The target is a WGR domain-containing protein from Hyphomicrobiales.

Target sequence: MKPRPGEVIGGGWIVLRRGDDTGRIRPSFMTFEHPTREAAEAEAARLAASRPGYRFDVLGVLASQMVAA

Starting nanobody, numbered sequentially along the chain: EVQLVESGGGLVQPGGSLRLSCAASGFTLSNYTISWVRQAPGKGLEWIGRINSGGGTGYNPSLKSLVTISRDNSKNTLYLQMNSLRAEDTATYYCARSRFDDDYYYYYLEDIDYWGQGTTVTVSS

In silico complex, binder last:
């Protein structure tokens, strides 16, 4: 599957929505990986401005594990 | 009263094409982001794509080459054109209105405030 316009697959930054009731993740149907932390932070701020009651976290990869087949 | 009514479903042979319609009433369709969503028998919901108020479209990458969303503002009606249909495209197809018109990267089904009743497409030889 090809990247969406402006998307970085693997190692990008994502914006995660959390509900105001329990703080649990409210999943997106399709998650976008932004090419920079700054791009993800800008999108999180934009979404938060119009969506009171939701928290938007910016996440990046801190560590990875993979078991070779 | 806000309503969305899908039509155009039916039986179609593999390889065929079909255009579904979604007639909106009680609101101006071109002021909102409207999505197409489908549910195959025994499966979860699958987001197909959307059109926003400015006419911008976005699609599920797995379906992008097979589907086209368009809108006729004079008829307050949304369309889903589907081509090269396969048995796995058998599903109930819904149009759905989002509370927000500025979702460009992330699509949350929980943000849908109105759903149509659905129209059923069966792809079978």
């Amino acid at each position: 599957m090809k990247p969406r316009p402006g998307e970085v697959i693997g190692g990008g930054w994502i914006v995660l929505r959390r509900g105001d009731d329990t703080g649990r993740i409210r999943p997106s149907f399709m998650t976008f990986e932004h090419p920079t932390r700054e791009a993800a932070e800008a999108e999180a701020a934009r979404l938060a401005a119009s969506r009171p009651g939701y928290r938007f976290d910016v996440l990046g990869v801190l560590a990875s594990q993979m078991v070779a087949a | 009263e806000v309503q969305l009514v899908e039509s155009g479903g039916g039986l179609v042979q593999p390889g065929g094409s079909l255009r579904l319609s979604c007639a909106a009433s009680g609101f101006t369709l071109s002021n909102y982001t409207i999505s197409w969503v489908r549910q195959a028998p025994g499966k979860g919901l699958e987001w197909i794509g959307r059109i926003n108020s400015g006419g911008g479209t976005g699609y599920n990458p797995s379906l992008k080459s097979l589907v086209t969303i368009s809108r006729d503002n004079s008829k307050n009606t949304l369309y889903l054109q589907m081509n090269s249909l396969r048995a796995e495209d058998t599903a109930t197809y819904y149009c759905a209105r989002s509370r927000f018109d500025d979702d460009y990267y992330y699509y949350y089904l929980e943000d849908i405030d109105y759903w149509g009743q659905g129209t059923t497409v069966t792809v079978s030889s």

All structures and effects on binding here are computed rather than measured, with each outcome reflecting how a prediction model judges the interface.

Trial 1. What happens with R99L, which puts leucine in place of a CDR3 arginine that hydrogen-bonds to target Y54?

Result: The swap is predicted to destabilize the complex, so the starting design remains the reference, the best design so far. The variant cannot be placed reliably on the target. Leucine's side chain cannot form the hydrogen bond, which may explain the loss.

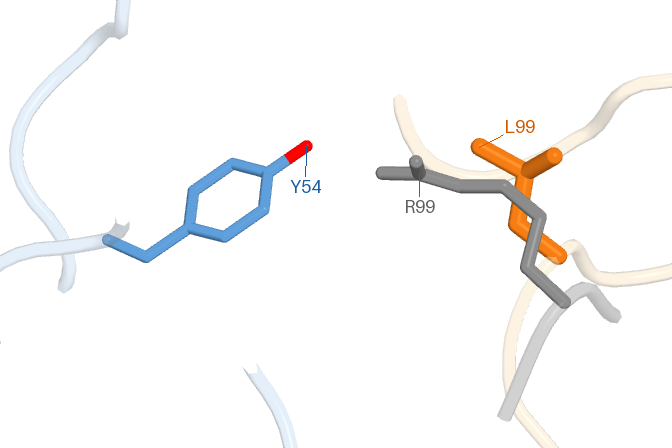
R99L beside target Y54, with the old side chain in gray, the new one in orange and the target's residues in blue. Dashes in these pictures mark polar contacts in a single prediction; the text counts only contacts that most of the models share.

Trial 2. How does the CDR3 pair R99K and Y105R fare? Binder R99 bonds to target Y54, while Y105 lies against target F32, H34 and E43 and makes a backbone hydrogen bond to R4.

Result: A predicted loss, and neither swap is kept. The binding geometry is uncertain. Lysine may be too short to reach target Y54, or arginine may fit poorly where an aromatic ring sat.

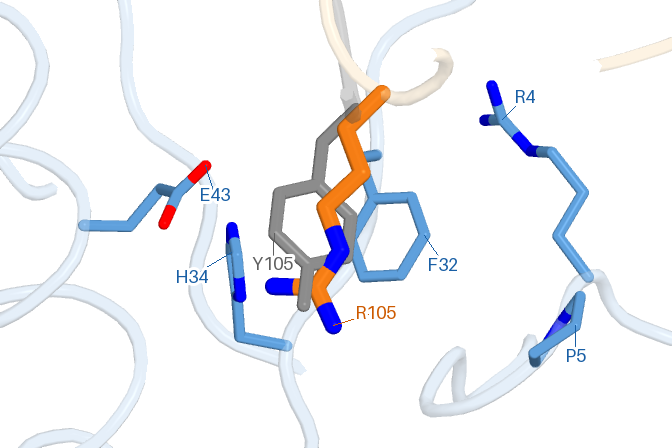
Y105R with target R4, P5, F32, H34 and E43.

Trial 3. What if CDR3 takes two glutamines, F100Q and D103Q? Both old residues engage target R51, F100 by packing and D103 through a salt bridge.

Result: The pair is predicted to be deleterious and is dropped. No dependable structure emerges, but glutamine offers neither a flat ring nor a negative charge, two features that suit an arginine partner.

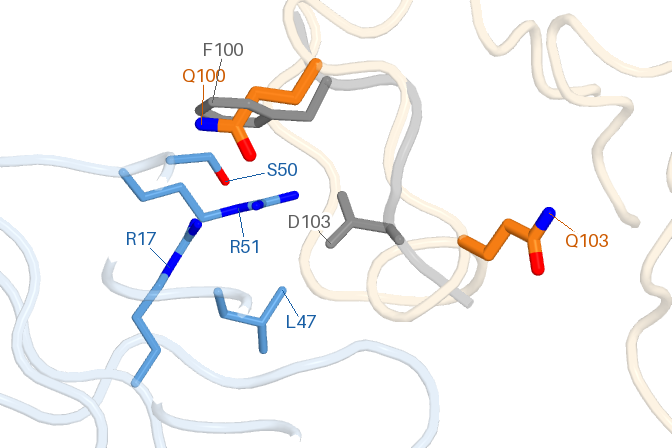
F100Q and D103Q laid onto the reference pose, with target R17, L47, S50 and R51.

Trial 4. What do S30E in CDR1 and D102G in CDR3 do? S30 has no consistent contact with the target. D102 forms salt bridges with target R46 and R51, a hydrogen bond to S50 and a backbone hydrogen bond to R46.

Result: Together they are predicted to stabilize the complex, and both enter the reference. E30 still has no regular partner, and G102 keeps only the backbone bond to target R46. The contacts do not explain the gain. Glycine might relax the loop, but neither swap is tested alone.

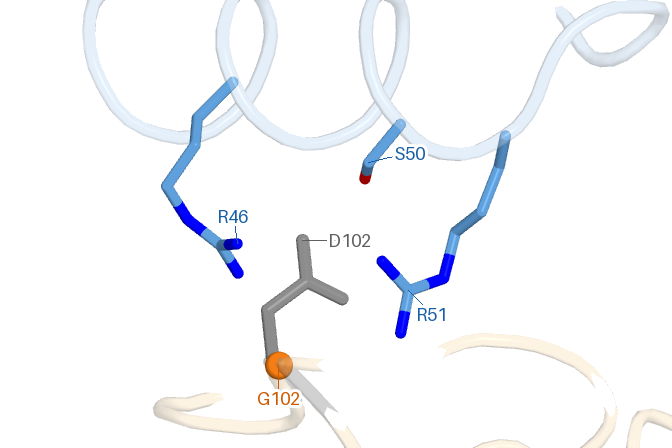
D102G with target R46, S50 and R51.

Trial 5. What is the effect of E110Y? This CDR3 glutamate rests against target R17 and R26 and forms salt bridges with both.

Result: A large predicted loss, so E110 stays. The model finds no trustworthy placement. The two target arginines probably need a negative partner, and tyrosine is both neutral and bulkier.

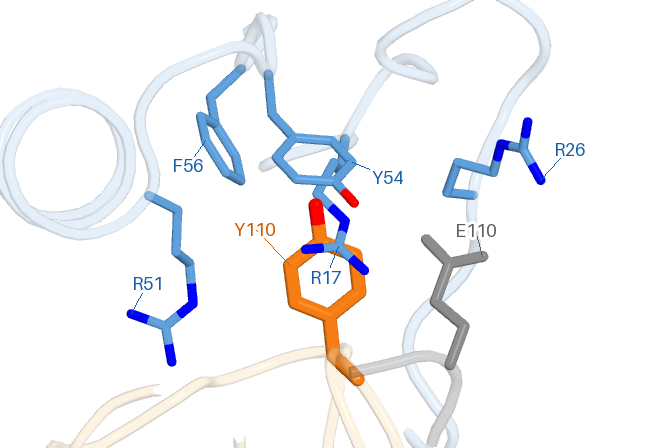
E110Y laid onto the reference pose, with target R17, R26, R51, Y54 and F56.

Trial 6. What follows from combining R99L with G102D, which restores the original aspartate? In the reference, binder R99 bonds to target Y54, and G102 has a backbone bond to target R46.

Result: The combination is predicted to be strongly deleterious, and the reference stands. The new contacts cannot be read with confidence. The variant repeats the unfavorable swap of trial 1 and undoes part of trial 4, so both changes may contribute.

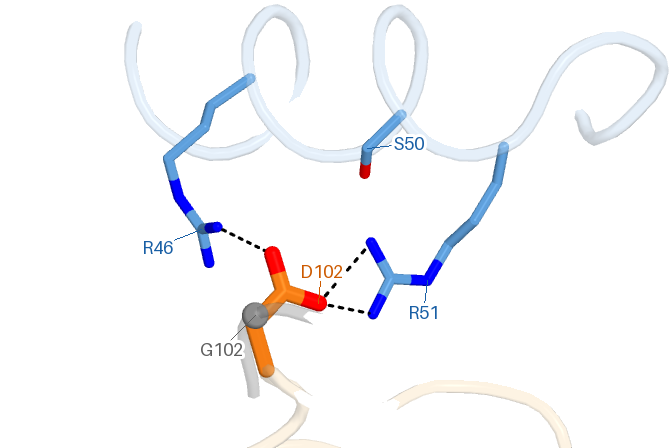
G102D with target R46, S50 and R51.

Trial 7. How does R99L do alongside F100Y? These CDR3 neighbors supply a hydrogen bond to target Y54 and packing against target R51, respectively.

Result: The swaps are predicted to destabilize the complex greatly and are set aside. No clear binding mode is found. Since R99L is unfavorable alone, it is the likelier cause, and little can be concluded about the tyrosine.

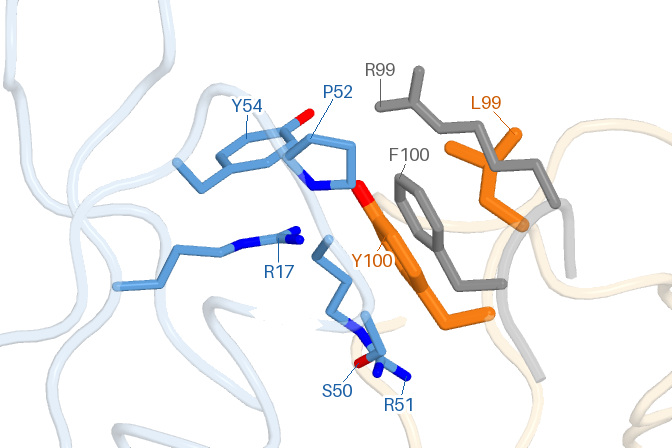
F100Y and R99L laid onto the reference pose, with target R17, S50, R51, P52 and Y54.

Trial 8. What about D103G with Y104R in CDR3? D103 pairs with the charge of target R51, and Y104 leans on target R46.

Result: This is a predicted loss, leaving the reference unchanged. The variant's position is poorly defined. Removing an acid and adding a base next to two target arginines plausibly turns attraction into repulsion.

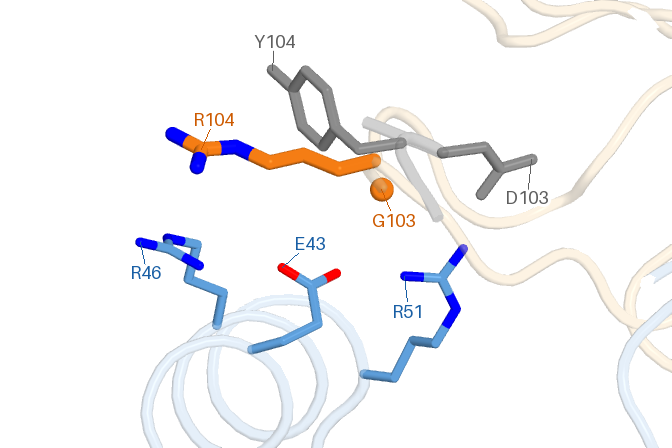
Y104R and D103G with target E43, R46 and R51.

Trial 9. What does L109P do at a CDR3 position where leucine only grazes target F29?

Result: Proline is predicted to be beneficial and joins the reference. P109 sits against target S28 and F29. In the binder's framework, V37 and L45 now meet target F29, and N60 meets target M30. Meanwhile, binder R99 loses its bond to target Y54, and G102 and Y104 lose their contacts with target R46. Proline restricts the backbone and may hold the loop so that target F29 nestles between CDR3 and the framework, a burial that could outweigh those losses.

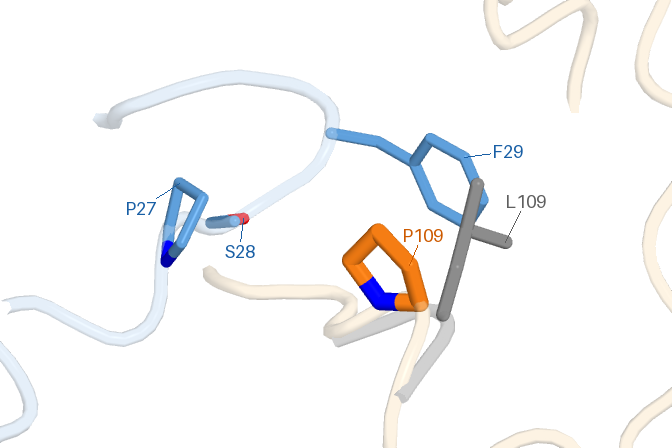
L109P with target P27, S28 and F29.

Trial 10. What happens when F100Q and Y105R replace two CDR3 rings? F100 contacts target R51, while Y105 contacts target F32, H34 and E43 and has a backbone bond to R4.

Result: The predicted loss is large, and the pair is discarded without a reliable structure. Each swap has already appeared in an unfavorable pair. Lost aromatic packing is a reasonable explanation, though the two effects cannot be separated.

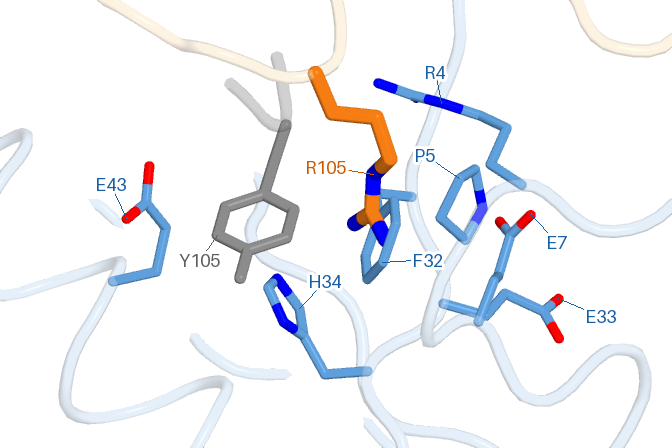
Y105R laid onto the reference pose, with target R4, P5, E7, F32, E33, H34 and E43.

Trial 11. How do Y105L and P109Y fare in CDR3? Y105 covers the target's F32, H34 and E43 patch, and P109 touches target S28 and F29.

Result: They are predicted to destabilize the complex severely, so neither is carried forward. The model cannot settle on an arrangement. Leucine may cover the patch less well than a ring, and tyrosine at 109 gives up proline's constraint while adding bulk.

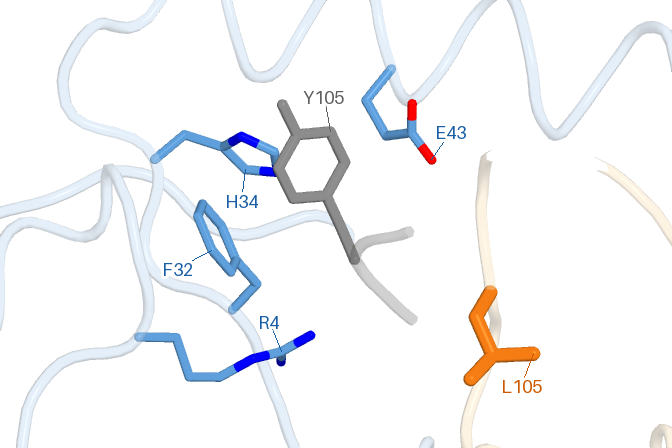
Y105L laid onto the reference pose, with target R4, F32, H34 and E43.

Trial 12. What comes of Y104E and Y107F in CDR3? By now Y104 has a backbone hydrogen bond to target R4. Y107 has one to target S28, plus a backbone-to-backbone bond with F29.

Result: The pair is predicted to be highly deleterious and is not kept. F107 retains both bonds and packs against target F29, and binder Y108 gains contact with target F56. E104 loses the bond to target R4 and only brushes R46. That lost bond may matter, although the contacts do not fully explain so large a drop.

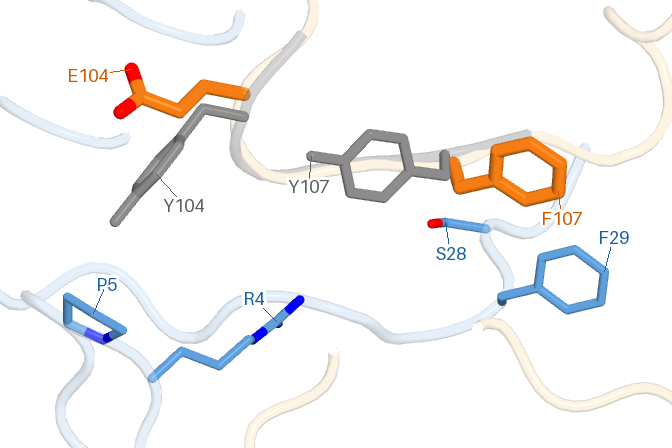
Y107F and Y104E with target R4, P5, S28 and F29.

Trial 13. What do G58L in CDR2 and F100Y in CDR3 do together? G58 makes no lasting target contact, and F100 rests on target R51.

Result: A predicted gain, and both swaps pass into the reference. Y100 keeps the packing against target R51, while L58 lightly touches target R4. Binder R99 no longer sits close to the like charge of target R17, and binder E110 stops packing against that same arginine. Reduced repulsion may help, but neither swap can take the credit alone.

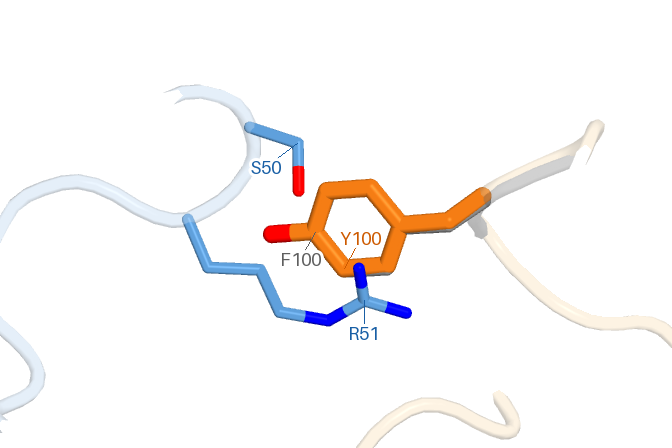
F100Y with target S50 and R51.

Trial 14. What if two CDR3 tyrosines become other rings, through Y105H and Y108F? Y105 lies on target F32, H34 and E43, with a backbone bond to R4. Y108 lies on target R17, P27 and S28.

Result: The swaps are predicted to destabilize the complex strongly, and the reference holds. Both new residues keep the old partners. H105 adds hydrogen bonding to target E43, and F108 also reaches target L47 and F56. These contacts do not account for the loss, a reminder that more contacts need not mean a better design.

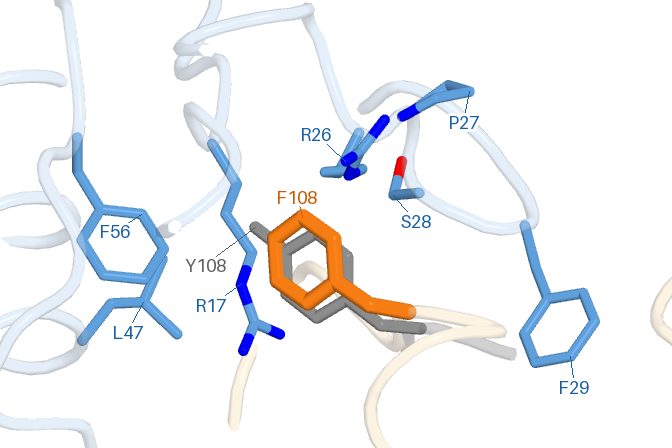
Y108F with target R17, R26, P27, S28, F29, L47 and F56.

Trial 15. What is the effect of Y100Q with Y108S in CDR3? Y100 packs against target R51, and Y108 against target R17, P27 and S28.

Result: A large predicted loss, so both tyrosines remain. The modelled complex is too uncertain to interpret. Smaller polar side chains probably cannot replace the broad surfaces these rings present to the target's arginines.

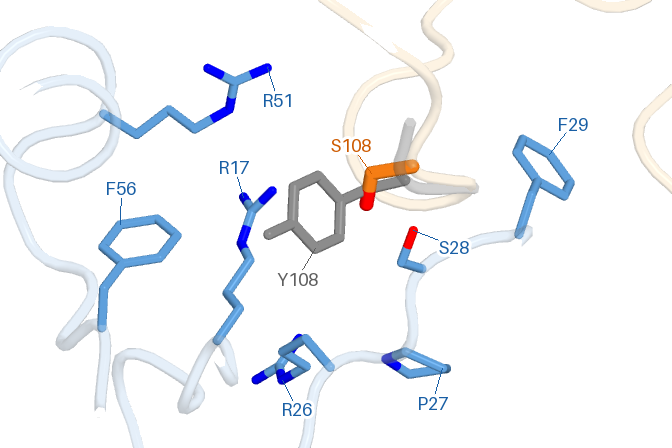
Y108S laid onto the reference pose, with target R17, R26, P27, S28, F29, R51 and F56.

Trial 16. What does Y105N do alone? This CDR3 tyrosine spans target F32, H34 and E43 and has a backbone bond to R4.

Result: The swap is predicted to be severely deleterious and is rejected. No credible placement is found. This single change ties the loss to position 105, where asparagine is probably too small to cover the patch. The losses in pairs containing arginine, leucine or histidine here also fit a preference for tyrosine's large ring.

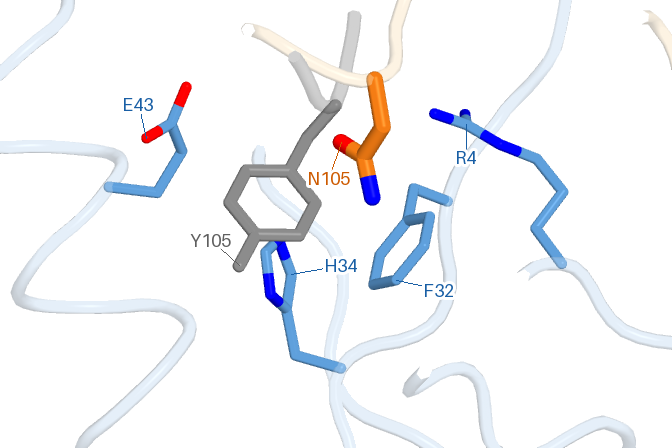
Y105N laid onto the reference pose, with target R4, F32, H34 and E43.

Which design is best overall? It is the reference from trial 13, carrying S30E, G58L, F100Y, D102G and L109P. It shows a large predicted gain over the start, and its interface is modelled with moderate confidence.

Final sequence: EVQLVESGGGLVQPGGSLRLSCAASGFTLENYTISWVRQAPGKGLEWIGRINSGGGTLYNPSLKSLVTISRDNSKNTLYLQMNSLRAEDTATYYCARSRYDGDYYYYYPEDIDYWGQGTTVTVSS

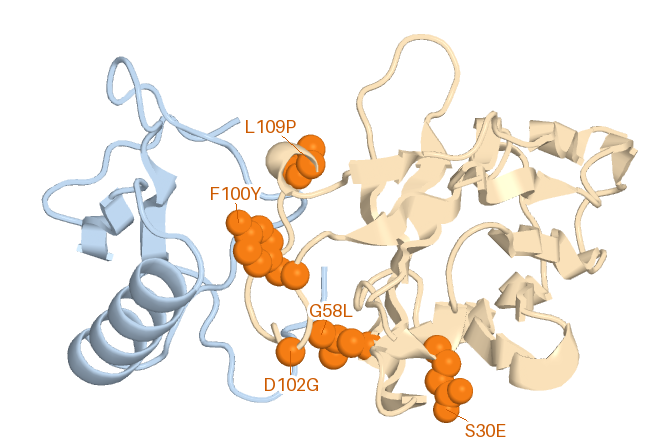
The whole final complex, with the target in pale blue, the binder in pale orange and the side chains that differ from the start as orange spheres.

What does this target want from a binder? The predictions favor an aromatic, acidic CDR3. Binder Y105 covers target F32, H34 and E43, while Y100 and Y108 lie against target R51 and R17, respectively. Binder Y106, never varied, packs broadly and hydrogen-bonds to target H34 and the backbone of V15 and F32. Binder Y104 and Y107 add backbone hydrogen bonds.

The target's arginines call for acids. Binder E110 pairs with R17 and R26, D103 with R46 and R51, and D111 with R17 and R51, though only E110 is tested alone. Around target F29 and M30, the predictions favor proline at binder position 109, supported by the framework's V37, L45, W47, N60 and P61.

The clearest swaps to avoid are Y105N and E110Y, along with R99L in the early designs. Pairs that remove the ring at binder position 100, 104 or 108, or the acid at 103, are also predicted losses. Even exchanging one ring for another needs care, and not every salt bridge is needed, since the favored design has glycine at 102.